Engineer: The target is a DUF1048 domain-containing protein from Enterococcus villorum, and the site is a mostly helical surface with a short stretch of loop.

The target sequence is: MMFRKMIEEKKDWHAYMNRVKKLPEDYQMVYKECRKYFFKVLSVETFQMAECLQEILDLFEEGSTNGKAVLDITGKDIAAFCDGLIESQKY

The starting minibinder, 69 residues long, is: SDEADAIAMSLLRRIFRILKRIAATRSPRRKRRLARKLRRVVRRFVRIAPPSFRPPIIVIYQLTEDLAN

A model of the two together, with the target as the first chain:
């Protein structure tokens, strides 16, 4: 079971990384900036960080598919965008 | 089990603290020591962590890539 679970986790890792790599380059840059921001400000748990990043990925896939610029989704203040996600995950 | 979750959570917090120290440390020698310690703790975490800890595992790998640059 543990050996098989490790293989499944590796499949999830590759699938997740492929979703990021399929984003337009400007989206990938902002995604990385959000990840660095969360790492800087979140001192408690990687679960919250993981949830916030998954929400961003969903938003960015939708936005890029609809032809939006990444800043149309996040606004100019990327830190404020990230702070809003952090607050919404606490419920 | 509850005990497995508790151990995994403890390891996850330790991993996060080590990552924070690596990011804050100015010494290349100290970064290398912390990186070796991080690799050992991550290996143990991945081995024992229940499936509910998959999203944090992905974040850990992304953060280690960020810190390698």
């Amino acid at each position: 079971m543990m050996f098989r679970k490790m293989i499944e986790e590796k499949k999830d890792w590759h699938a997740y990384m492929n979703r990021v790599k399929k984003l337009p380059e400007d989206y990938q840059m902002v995604y990385k900036e959000c990840r660095k921001y969360f790492f800087k400000v979140l001192s408690v748990e990687t679960f919250q960080m993981a949830e916030c990043l998954q929400e961003i990925l969903d938003l960015f896939e939708e936005g890029s598919t609809n032809g939006k610029a990444v800043l149309d989704i996040t606004g100019k203040d990327i830190a404020a965008f990230c702070d809003g996600l952090i607050e919404s995950q606490k419920y | 089990s509850d005990e497995a979750d508790a151990i995994a959570m403890s390891l996850l917090r330790r991993i996060f603290r080590i990552l924070k120290r690596i990011a804050a440390t100015r010494s290349p020698r100290r970064k290398r020591r912390l990186a070796r310690k991080l690799r050992r703790v991550v290996r143990r975490f991945v081995r024992i962590a229940p499936p509910s800890f998959r999203p944090p595992i992905i974040v850990i790998y992304q953060l280690t890539e960020d810190l390698a640059n």

How do they meet?

Analyst: All structures and outcomes here are computed predictions, not laboratory measurements. Binder helix 1 lies along the target from F39 to F47. Helix 3 covers target W13, Y16, F47 and M49, with salt bridges to E8, D12 and R35.

Engineer: What do A23→I in helix 1 and F53→I in helix 3 do together?

Analyst: The modelled interface deteriorates sharply. Binder A23 originally rests on target F39, and F53 on target F47, but the mutant cannot be placed reliably. Crowding at 23 or loss of the ring at 53 could be responsible. The starting design remains the current lead.

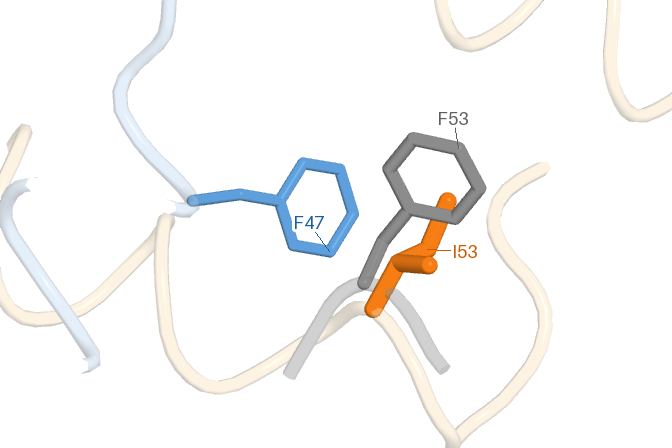
F53→I beside target F47, overlaid on the earlier pose, with the old side chain gray, the new one orange and target residues blue. Each close-up shows one of several predicted models, with close polar atoms joined by dashes; the text goes by what most predictions agree on, which may be fewer bonds.

Engineer: What about L63→D in helix 3?

Analyst: Predicted affinity is far lower. The leucine sits against target F39 and M49, and with aspartate no dependable binding arrangement emerges. Burying a charge among those nonpolar groups is probably costly.

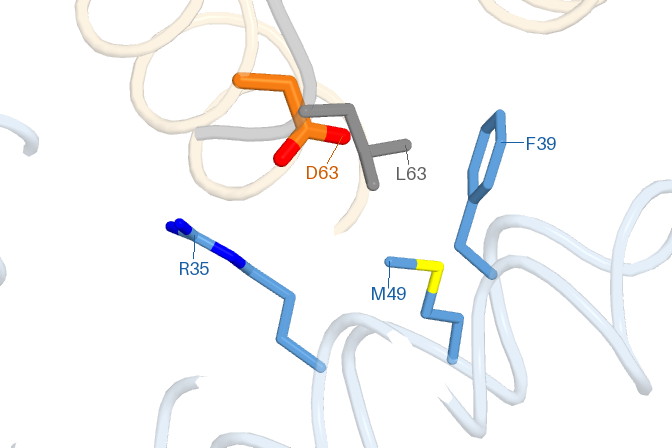
L63→D with target R35, F39 and M49.

Engineer: And L19→Y in helix 1 with P56→Q in helix 3?

Analyst: This is expected to be a weaker binder. Position 19 still meets target F39, and 56 still meets target F47, but both become more polar. Binder K20 loses its hydrogen bond to the F39 backbone, while binder E65 gains a salt bridge to target K21. Neither mutation can be blamed separately.

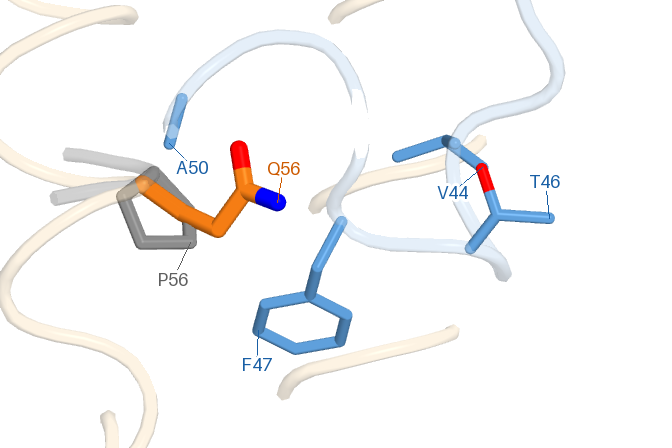
P56→Q with target V44, T46, F47 and A50.

Engineer: How does Q62→H in helix 3 fare?

Analyst: It is predicted to be severely damaging. Glutamine fits among target W13, Y16, M17 and R35 and hydrogen-bonds to Y31. Histidine leaves the binder's placement uncertain, perhaps because a rigid ring cannot reproduce that geometry.

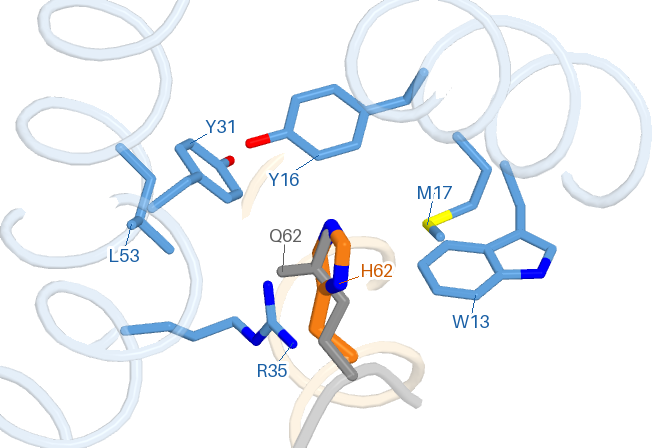
Q62→H among target W13, Y16, M17, Y31 and R35.

Engineer: What happens with L12→E in helix 1?

Analyst: Predicted affinity drops steeply. Leucine lies against target T46 and F47, whereas the glutamate design has no trustworthy fit. A carboxylate presumably suits this greasy contact poorly.

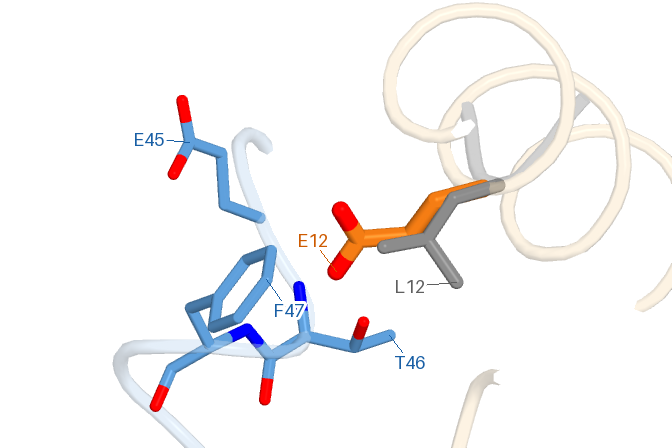
L12→E overlaid on the earlier pose, near target E45, T46 and F47.

Engineer: And P55→V in helix 3?

Analyst: It is predicted to be tolerated, with no real change. Proline only grazes target A50 and Q54, while valine makes fuller contact with both and with Y16. The added contact brings no evident benefit, and the mutation is not kept.

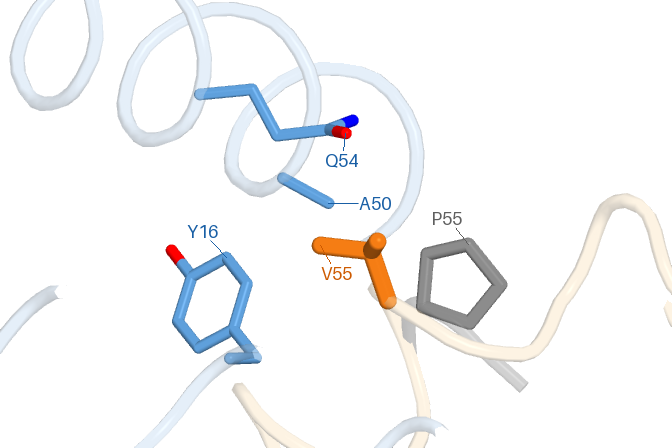
P55→V with target Y16, A50 and Q54.

Engineer: What does F53→N do?

Analyst: The modelled interface deteriorates. Asparagine still touches target F47, but a small polar amide probably replaces contact between two aromatic rings poorly. Binder L12 also loses target T46.

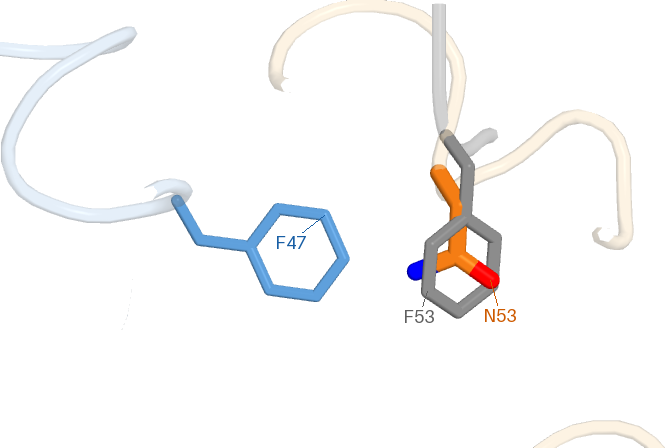
F53→N beside target F47.

Engineer: Suppose S52→L, in helix 3, accompanies L63→D?

Analyst: That design is expected to be a much weaker binder. Binder S52 only brushes target F47 beforehand, and the mutant's contacts cannot be read reliably. L63→D alone gives a similar result, so leucine at 52 shows no sign of compensating.

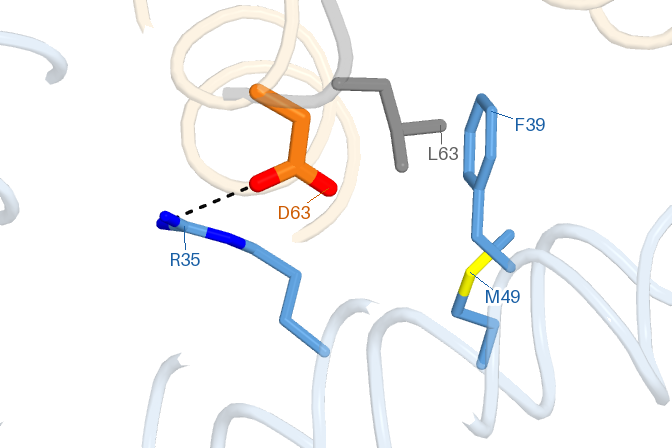
L63→D in the double mutant, with target R35, F39 and M49.

Engineer: What about Q62→R?

Analyst: Predicted affinity is far lower, with no well-defined complex. Arginine is longer than glutamine and would bring positive charge near target R35. Taken with histidine, this suggests that the pocket needs glutamine's particular shape and its hydrogen bond to target Y31.

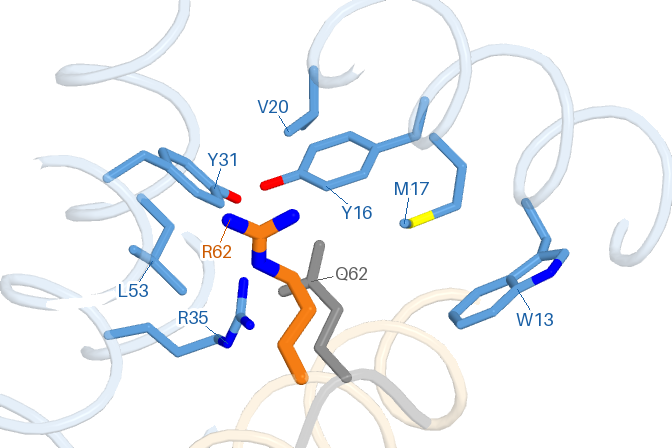
Q62→R overlaid on the earlier pose, among target W13, Y16, M17, Y31 and R35.

Engineer: How do P56→I and Y61→R, both in helix 3, fare?

Analyst: The modelled interface improves, and this design becomes the current lead. Isoleucine keeps proline's contact with target F47. Arginine lies against target W13, as tyrosine did, and adds a salt bridge to target E9. Elsewhere, binder R47 gains target M2, and V59 gains target L53. The charge pair is a plausible contributor, but the two mutations are not separated.

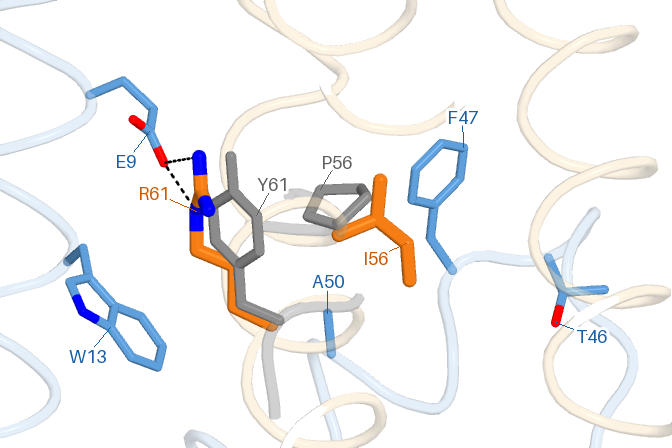
P56→I and Y61→R with target E9, W13, T46, F47 and A50.

Engineer: On that lead, what about F16→Q in helix 1 with R47→E in helix 2?

Analyst: The pair is predicted to be highly damaging. In the current lead, F16 meets target F39 and R47 meets target M2, while the mutant has no convincing placement. Either the lost ring or the reversed charge could matter.

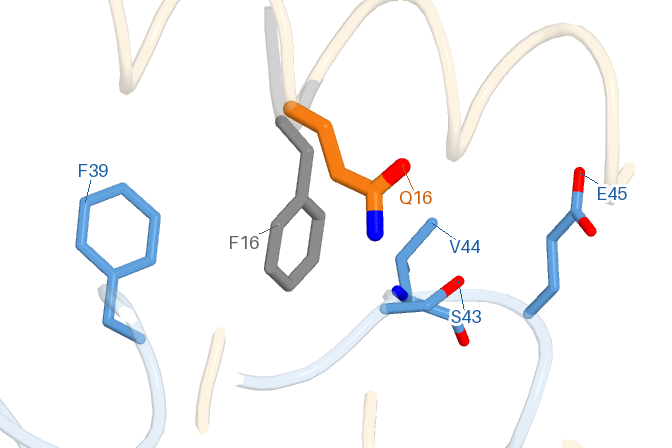
F16→Q overlaid on the earlier pose, near target F39, S43, V44 and E45.

Engineer: And K20→Q in helix 1 with I58→G in helix 3?

Analyst: The modelled interface deteriorates greatly. Glutamine stays against target F39 but lacks lysine's hydrogen bond to its backbone. Isoleucine covers target D12, W13 and Y16, whereas glycine hardly reaches that surface and may loosen the helix. Binder R54 also loses its salt bridge to target E8. Both mutations may contribute.

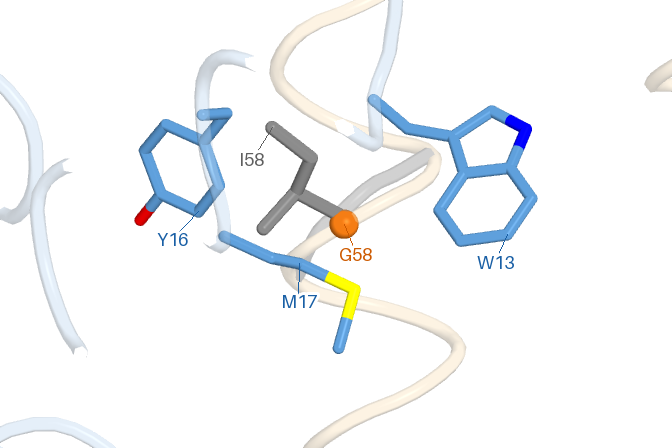
I58→G with target W13, Y16 and M17, the old binder overlaid on the new pose.

Engineer: What does F16→Q do alone?

Analyst: Predicted affinity is much lower, and the binder's position is unresolved. This mutation suffices for a large loss, probably because an amide cannot replace the ring against target F39.

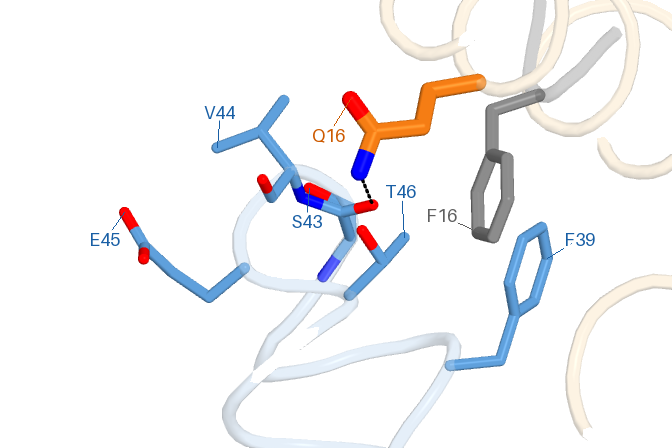
F16→Q with target F39 and S43 through T46.

Engineer: And R47→E alone?

Analyst: Predicted affinity is essentially unchanged, so the current lead keeps arginine. Glutamate still contacts target M2 and makes a backbone hydrogen bond to target K5. Charge seems unimportant here, which points to F16→Q in the earlier pair.

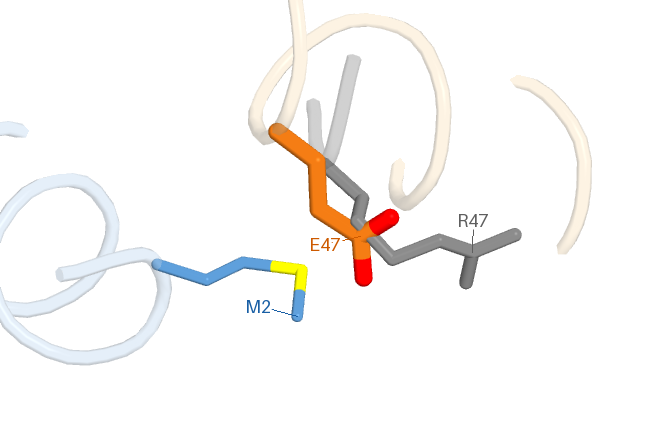
R47→E beside target M2.

Engineer: What about R47→A together with R54→F in helix 3?

Analyst: A weaker binder is expected. Alanine gives up target M2. Phenylalanine settles against target E9, D12 and W13, but forfeits arginine's salt bridges to E8 and D12. That acidic patch likely prefers a positive partner, though the alanine may share responsibility.

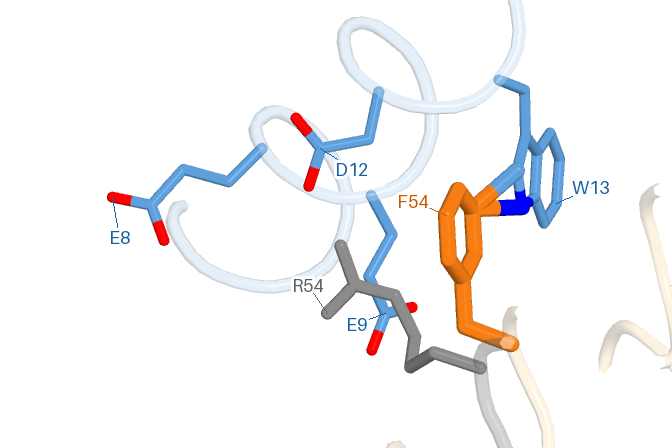
R54→F with target E8, E9, D12 and W13.

Engineer: How does D66→F in helix 3 fare?

Analyst: It is predicted to be advantageous and joins the current lead. Aspartate's salt bridge to target R35 gives way to phenylalanine against target K36. Binder Q62 gains a hydrogen bond to R35, while V59 loses target L53. The ring may suit lysine's hydrocarbon stem while freeing R35 for Q62.

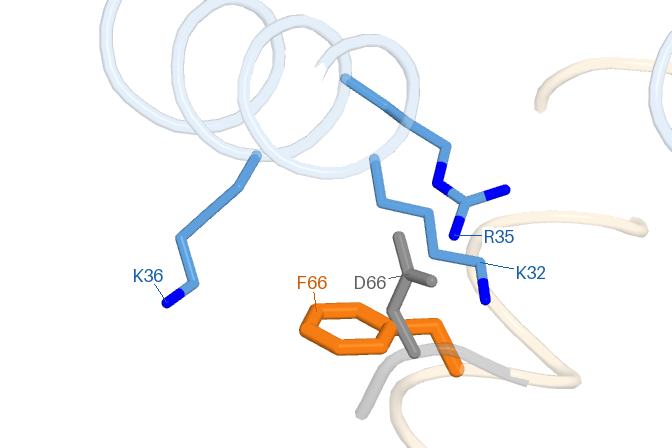
D66→F with target K32, R35 and K36.

Engineer: And I48→Y in helix 2?

Analyst: Predicted affinity is lower, so isoleucine stays. Both side chains merely skim target K5, and the contacts do not explain the loss.

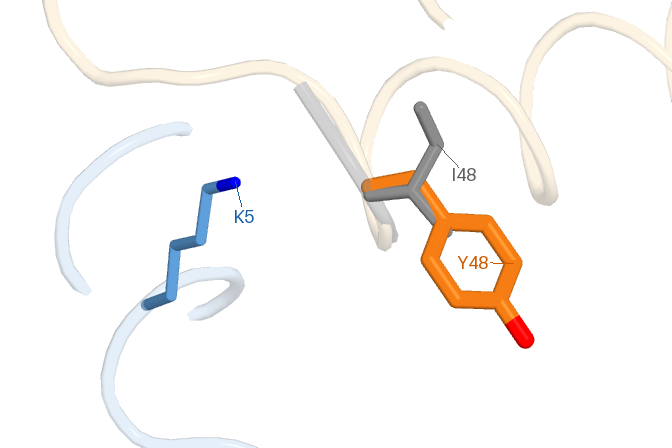
I48→Y beside target K5.

Engineer: Which design is best overall?

Analyst: The one carrying P56→I, Y61→R and D66→F, which is expected to be a much stronger binder than the start and has a confidently modelled interface.

Its sequence is: SDEADAIAMSLLRRIFRILKRIAATRSPRRKRRLARKLRRVVRRFVRIAPPSFRPIIIVIRQLTEFLAN

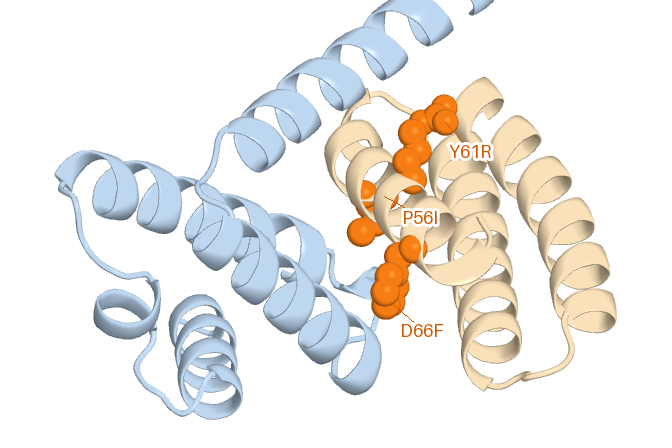
The final complex, with the target pale blue, the binder pale orange and the side chains from P56→I, Y61→R and D66→F as orange spheres.

Engineer: What does this target want from a binder?

Analyst: The predictions favor hydrophobic side chains over target F39, V44, F47 and M49, supplied by binder L12, F16, F53, I56 and L63. They also favor glutamine at 62, hydrogen-bonded to target Y31 and R35, and phenylalanine at 66 against target K36.

With support only from paired mutations, they favor arginines at binder 54 and 61 facing target E8, E9 and D12, nonpolar bulk at 58 over target W13 and Y16, and lysine at 20 reaching the target F39 backbone.

They argue against acidic residues at binder 12 or 63, amides replacing the rings at 16 or 53, and histidine or arginine at 62. Positions 47 and 55 each accept a substitution, but extra contact alone does not ensure higher predicted affinity.